# Reshaping a minibinder against a Nocardia DUF1508 protein

The binder covered a patch of β-strands and neighbouring loops on a DUF1508 domain-containing protein from Nocardia. This surface mixed charged and small polar side chains with a few hydrophobic ones, and the 90-residue minibinder met it mainly through helices 2, 3 and 4.

Target sequence: MAETGANADDEPFGPVRPSDAVDGWELAGDGTRWWLVKAFGEARGLVKPTTRTTCAWRVEAADGRMLREVSARSVAEAKAAAEEWIRRTIG

Starting binder sequence: SLKEIVEGINPNDEEVVEKVAFAAFGYLEYKTEGTEDQKIIEKVYSEIAKVIYDFAKETGIKDLYHFALYFSEETPDKEYYKERVGKALQ

Structure prediction before any mutation:
């Protein structure tokens, strides 16, 4: 059963919070919905909310083309998975 | 098919949204593997958005409506889903 206070209408959408913007990940969004962005040379990684409680990591080419996008169970998992995929695939 | 996989997920499962998410992103990977053609990728996003939206309507699960919107953002049907989901979540 969901916590009543945790579901207030003013809560940001999704699991990404300003405190997640560490280790080179930068915060984007407008206070109602946050996501993370990190540059990896010409490519960039994103961690985007997909529902109120879930997220996905995404890697884009310089022109914004999606190279990979995968669900994650947490923001920390999403960051780690994106970084690992980029290291193995883009170098 | 993605529709068959998603329709087989128990809507009363506490992990239903997570299971739908993994099915959807697994389908995305399967259908877009080996392509960088953005129009093909866009069509796959449209397929996923429709399946999730239909399942959201069947089950009434609010997070599935949000999830359908996520996939629709990359498609020409963005405004259609925004309007329909907005009404459903009122």
């Amino acid at each position: 059963m969901a916590e009543t206070g945790a579901n207030a209408d003013d809560e940001p959408f999704g699991p990404v919070r300003p405190s997640d913007a560490v280790d080179g990940w930068e915060l984007a969004g407008d206070g109602t919905r946050w996501w993370l962005v990190k540059a990896f040379g010409e490519a960039r990684g994103l961690v985007k909310p997909t529902t109120r409680t879930t997220c996905a990591w995404r890697v884009e080419a310089a022109d914004g083309r999606m190279l990979r996008e995968v669900s994650a169970r947490s923001v920390a998992e999403a960051k780690a998975a994106a970084e690992e995929w980029i290291r193995r695939t883009i170098g | 098919s993605l529709k068959e996989i998603v329709e087989g997920i128990n809507p009363n499962d506490e992990e239903v949204v997570e299971k739908v998410a993994f099915a959807a992103f697994g389908y995305l990977e399967y259908k877009t593997e080996g392509t960088e053609d953005q129009k093909i990728i866009e069509k796959v996003y449209s397929e996923i958005a429709k399946v999730i939206y239909d399942f959201a309507k069947e089950t009434g699960i609010k997070d599935l409506y949000h999830f359908a919107l996520y996939f629709s953002e990359e498609t020409p049907d963005k405004e259609y889903y925004k309007e329909r989901v907005g009404k459903a979540l009122q």

All structures and binding outcomes here were computed predictions, with nothing measured. Each mutant was built from and compared with the current lead, the best design up to that point.

## 1. Tyr45→Asn

Tyr45→Asn seemed to diminish predicted affinity greatly. From helix 3, the tyrosine had hydrogen-bonded to target Arg58 and Glu69. Asparagine, probably too short to reach them, made no lasting contact, and the binder shifted on the target.

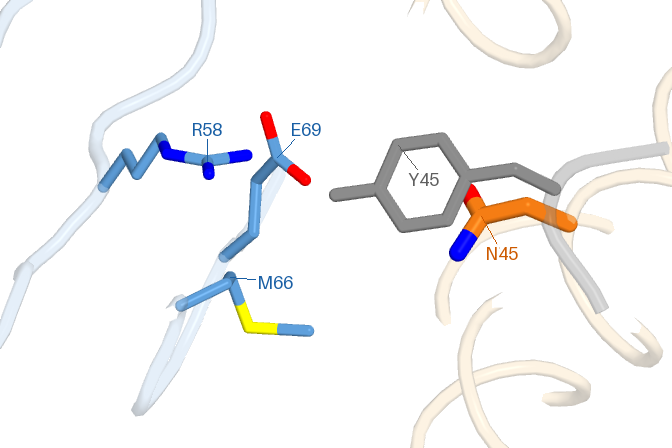
Tyr45→Asn, with the old side chain in gray, the new one in orange, and target Arg58, Met66 and Glu69 in blue. Here and below, any dashes link polar atoms that lie close in one sampled model; a bond that most other predictions lack is treated as absent in the text.

## 2. His66→Met

When His66→Met was applied, modelled binding persisted about unchanged. This helix 4 position lost its packing against target Phe13, and a few contacts rearranged elsewhere. That packing appeared dispensable, but with no gain to adopt, the current lead kept histidine.

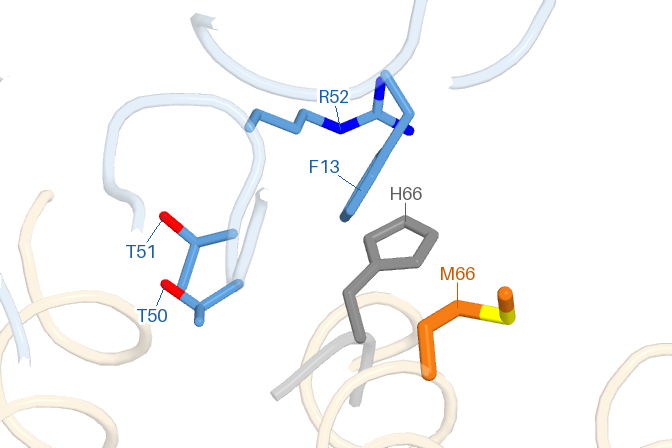
His66→Met beside target Phe13, Thr50, Thr51 and Arg52.

## 3. Glu74→Ser

With Glu74→Ser, the complex was expected to form about as readily as before. The helix 4 glutamate had made a salt bridge with target Arg58, whereas serine found no regular partner. Surface ion pairs often contribute little, because water solvates the separated charges well.

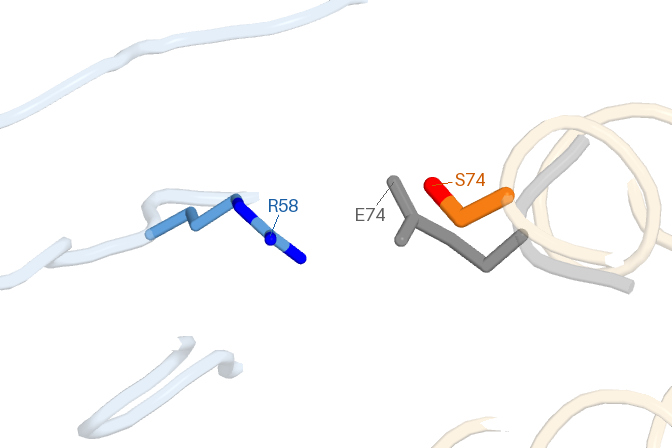
Glu74→Ser beside target Arg58.

## 4. Tyr70→Lys

Tyr70→Lys was predicted to bind far more loosely than the current lead. The helix 4 tyrosine had rested against target Lys48, Pro49, Thr50 and Glu69, also hydrogen-bonding to Glu69. Lysine kept none of this, and the binder moved. A flexible, charged chain was apparently a poor substitute for a broad ring tipped with a hydroxyl.

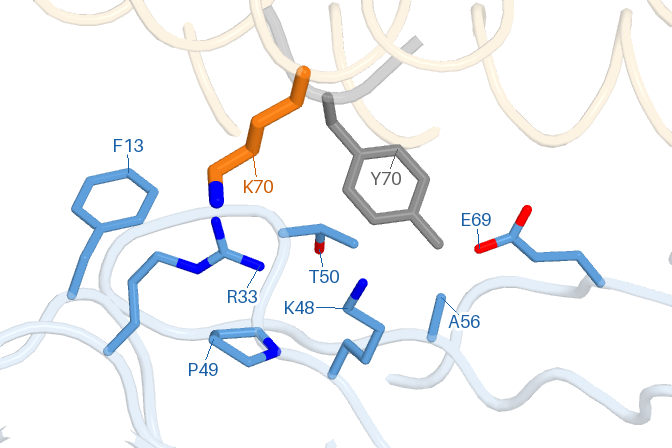
Tyr70→Lys among target residues including Lys48, Pro49, Thr50 and Glu69.

## 5. Tyr45→Lys

For predicted binding, Tyr45→Lys was detrimental. Lysine replaced the tyrosine's hydrogen bonds with a salt bridge to target Glu69, but also brought a positive charge close to target Arg58. The repulsion probably offset the attraction, since a charged side chain feels all its neighbours.

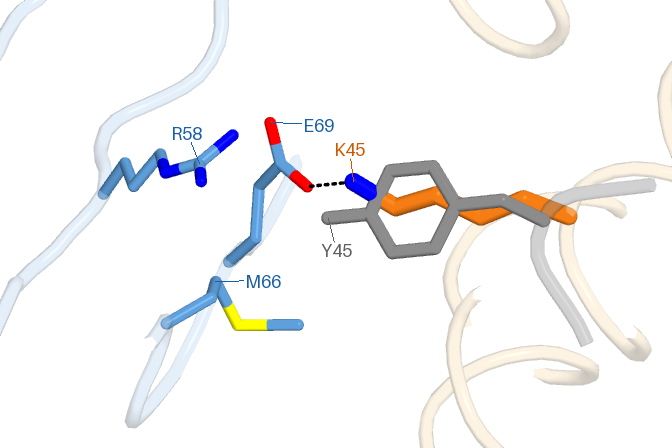
Tyr45→Lys beside target Arg58, Met66 and Glu69.

## 6. Tyr45→His

The computed verdict on Tyr45→His was that it made little difference. Histidine kept the hydrogen bond to target Glu69 and lost the one to Arg58. Alongside the asparagine and lysine mutants, this suggested that reaching Glu69 with an uncharged group was what mattered. The starting design remained the current lead.

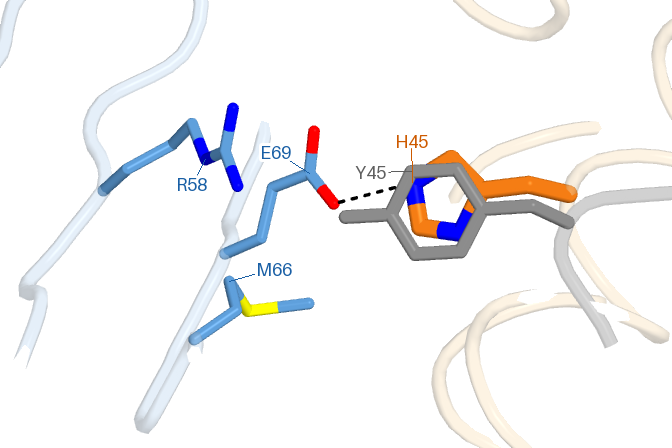
Tyr45→His beside target Arg58, Met66 and Glu69.

## 7. Phe22→Glu

Phe22→Glu seemed to enhance predicted affinity, and this mutant became the current lead. The helix 2 phenylalanine had lain against target Ser71 and Arg73, while glutamate held no consistent contact. Elsewhere, binder Glu73 gained a salt bridge with target Arg33, and binder Glu18 let go of target Arg73. Extra negative charge may have suited this arginine-rich surface, but the contacts did not clearly explain the gain.

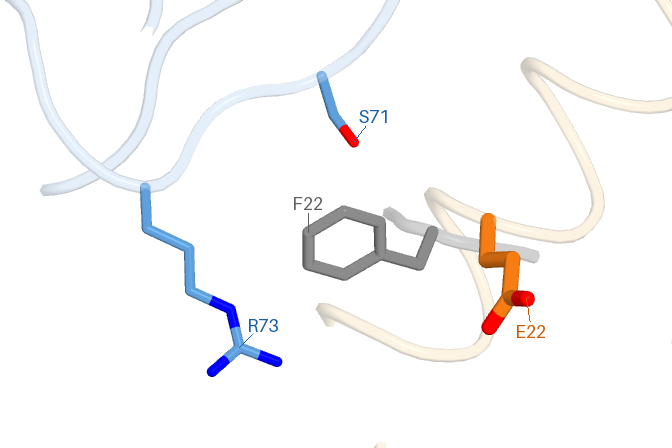
Phe22→Glu beside target Ser71 and Arg73.

## 8. Tyr70→Leu

When Tyr70→Leu was applied, modelled binding weakened sharply. Leucine still touched target Thr50, but gave up the packing against Lys48 and Glu69 and the hydrogen bond to Glu69. Binder contacts with target Arg65 and Met66 were also lost. Hydrophobicity alone seemed insufficient at this position.

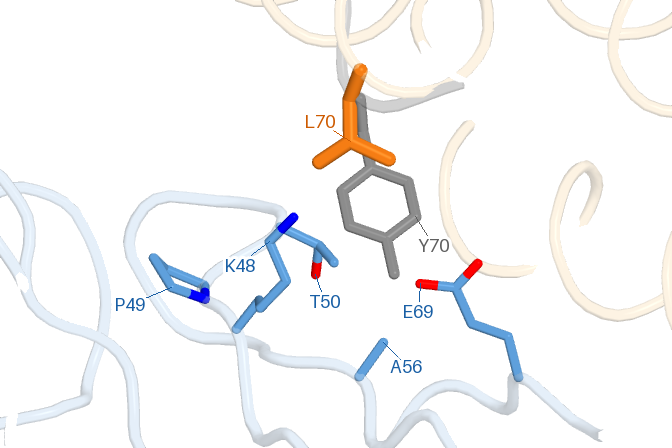
Tyr70→Leu among target Lys48, Pro49, Thr50, Ala56 and Glu69.

## 9. Glu74→Gln

After Glu74→Gln, the complex was predicted to form about as readily. The salt bridge with target Arg58 disappeared, and glutamine only grazed that residue and Lys48. As with serine, removing the charge appeared to cost little, and the current lead stayed as it was.

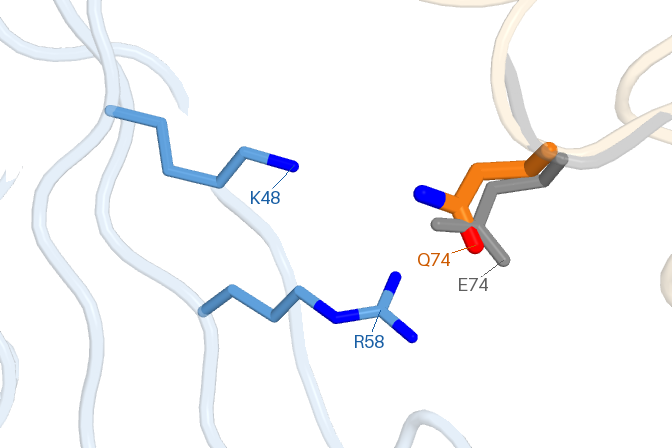
Glu74→Gln beside target Lys48 and Arg58.

## 10. Tyr45→Leu

Tyr45→Leu gave a complex predicted to be much looser than that of the current lead. Leucine's side chain could not hydrogen-bond to target Arg58 or Glu69 and settled on no other partner. This supported the idea that position 45 needed a polar group within reach of Glu69.

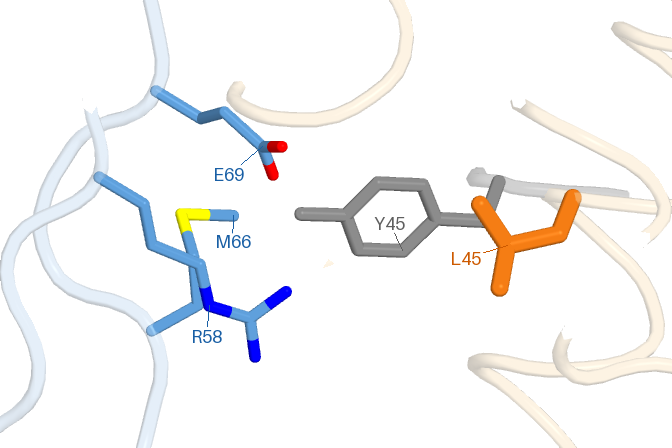
Tyr45→Leu beside target Arg58, Met66 and Glu69.

## 11. Leu28→Lys

For modelled binding, Leu28→Lys was severely detrimental. The helix 2 leucine had nestled against target Met66 and Glu69. The mutant could not be placed reliably on the target, so the lysine's contacts were unknown. One plausible cause was the cost of burying a charge against methionine.

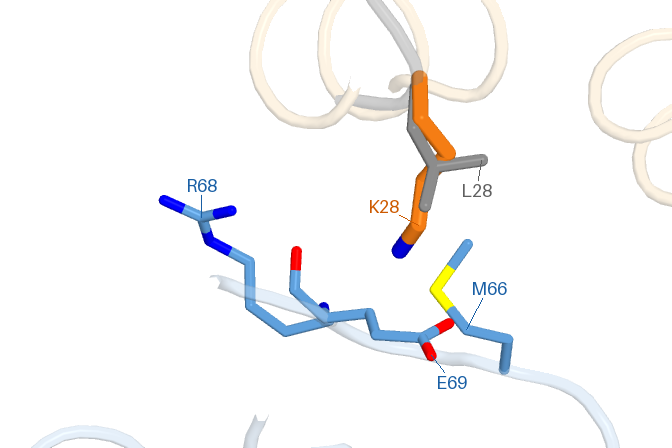
Leu28→Lys, laid onto the earlier design's pose, beside target Met66, Arg68 and Glu69.

## 12. Phe25→Met

The computed verdict on Phe25→Met was a large loss of affinity. From helix 2, the ring had spanned target Ala56, Glu69, Val70 and Ser71. Methionine retained all but Ala56, while binder Leu28 and Thr32 slipped off target Met66. A flat, rigid ring probably covered these strands better than a flexible chain could.

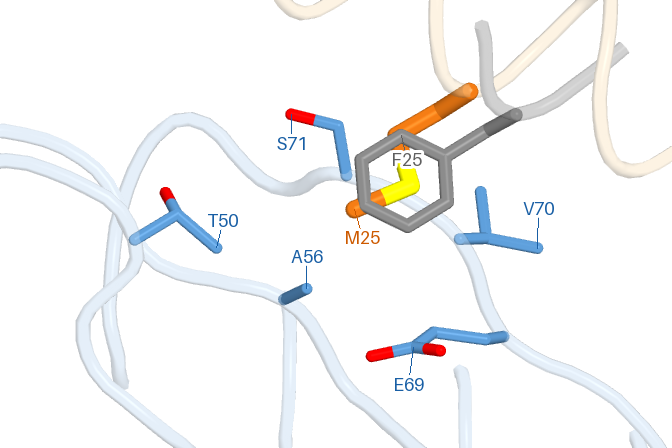
Phe25→Met among target Thr50, Ala56, Glu69, Val70 and Ser71.

## 13. Glu29→Asn

Glu29→Asn appeared to raise predicted affinity, and it joined Phe22→Glu in the current lead. This helix 2 position still leaned on target Arg68, but traded its salt bridge there for a hydrogen bond to the backbone of target Glu69. A strand's backbone moves less than an arginine side chain, which may have made it the better partner.

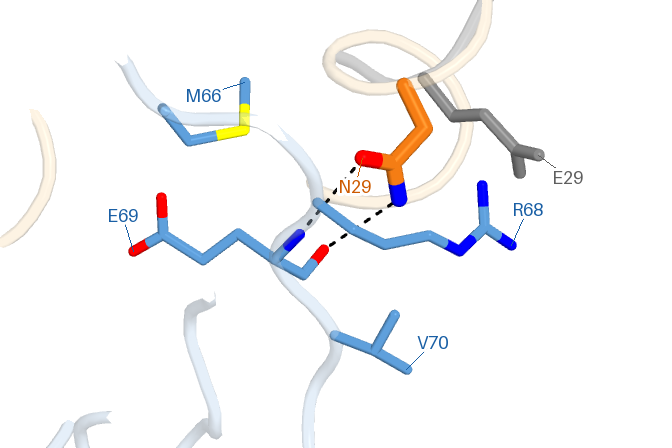
Glu29→Asn beside target Met66, Arg68, Glu69 and Val70.

## 14. Glu18→Ala

With Glu18→Ala in place, binding was expected to stay about the same. In the current lead this helix 2 glutamate had no persistent contact with the target, and alanine had none either. The change was not carried forward.

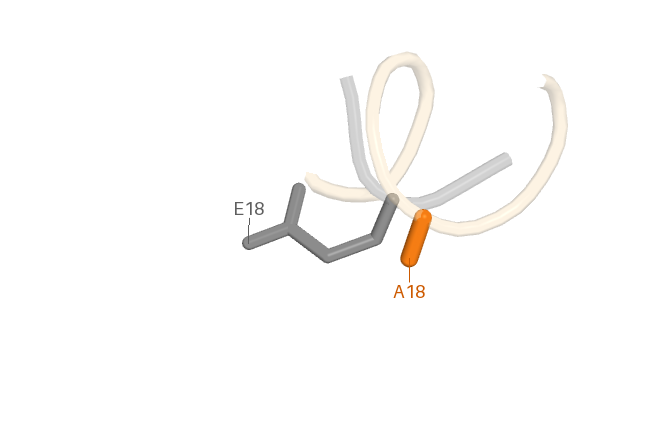
Glu18→Ala, with no target residue close enough to be drawn.

## 15. Phe67→Leu

Once the binder underwent Phe67→Leu, the complex was predicted to form more readily, and the change entered the current lead. On helix 4, phenylalanine had touched target Thr50, whereas leucine met Thr51. Binder Glu15 and Glu22 gained salt bridges with target Arg73 and binder Glu18 packed against it, while binder Glu73 lost its bridge to target Arg33. The smaller side chain may have let the binder settle toward the Arg73 loop.

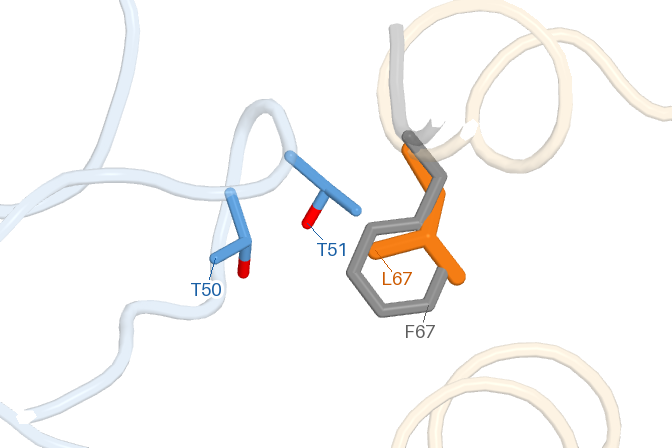
Phe67→Leu beside target Thr50 and Thr51.

## 16. Ala21→Tyr

Ala21→Tyr was predicted to bind far less tightly than the current lead. The helix 2 alanine had only brushed target Ser71. Tyrosine pressed against target Thr54 and Ser71, but binder Glu15, Glu18 and Glu22 all lost hold of target Arg73. The added bulk probably wedged that part of the interface apart.

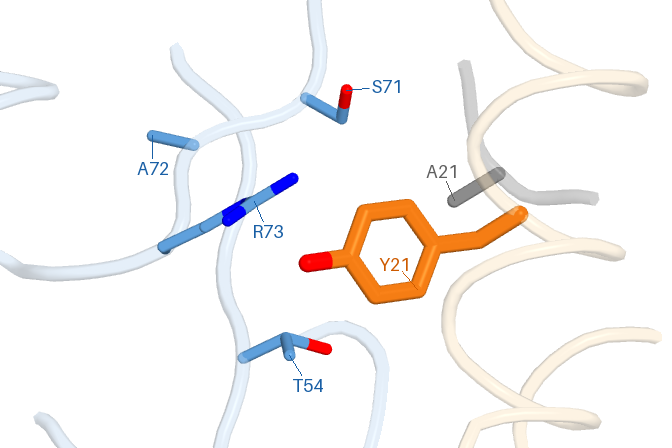
Ala21→Tyr beside target Thr54, Ser71, Ala72 and Arg73.

## The final design and what the target wants

The best design combined Phe22→Glu, Glu29→Asn and Phe67→Leu. It was predicted to bind far better than the start, with a confidently modelled interface.

Final binder sequence: SLKEIVEGINPNDEEVVEKVAEAAFGYLNYKTEGTEDQKIIEKVYSEIAKVIYDFAKETGIKDLYHLALYFSEETPDKEYYKERVGKALQ

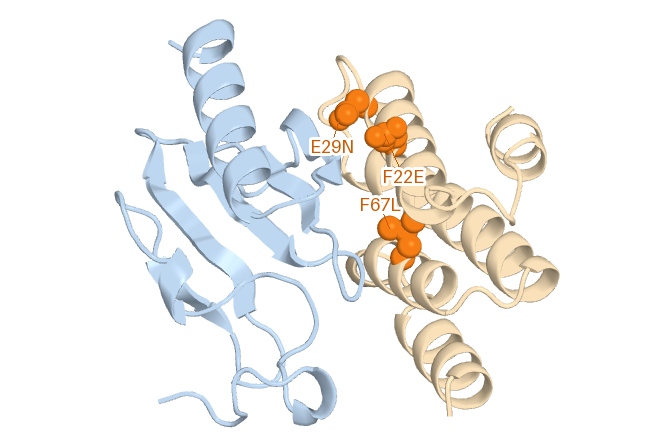
The final complex, with the target in pale blue, the binder in pale orange and the side chains that differ from the start as orange spheres.

The predictions favored an interface centred on target Glu69 and carried by binder positions 25, 28, 45 and 70. They preferred an aromatic ring at 25, hydrophobic leucine at 28, a hydrogen-bonding tyrosine or histidine at 45, and tyrosine at 70 for both packing and hydrogen bonding. Around that core, they favored asparagine at 29 to reach the target backbone, leucine over phenylalanine at 67, and glutamate at 22, which ultimately paired with target Arg73.

Binder positions 18, 66 and 74 tolerated the replacements tried. The predictions argued against lysine at 28, 45 or 70, against giving up the ring at 25 or 70, against side chains at 45 unable to hydrogen-bond to target Glu69, and against a residue as bulky as tyrosine at 21.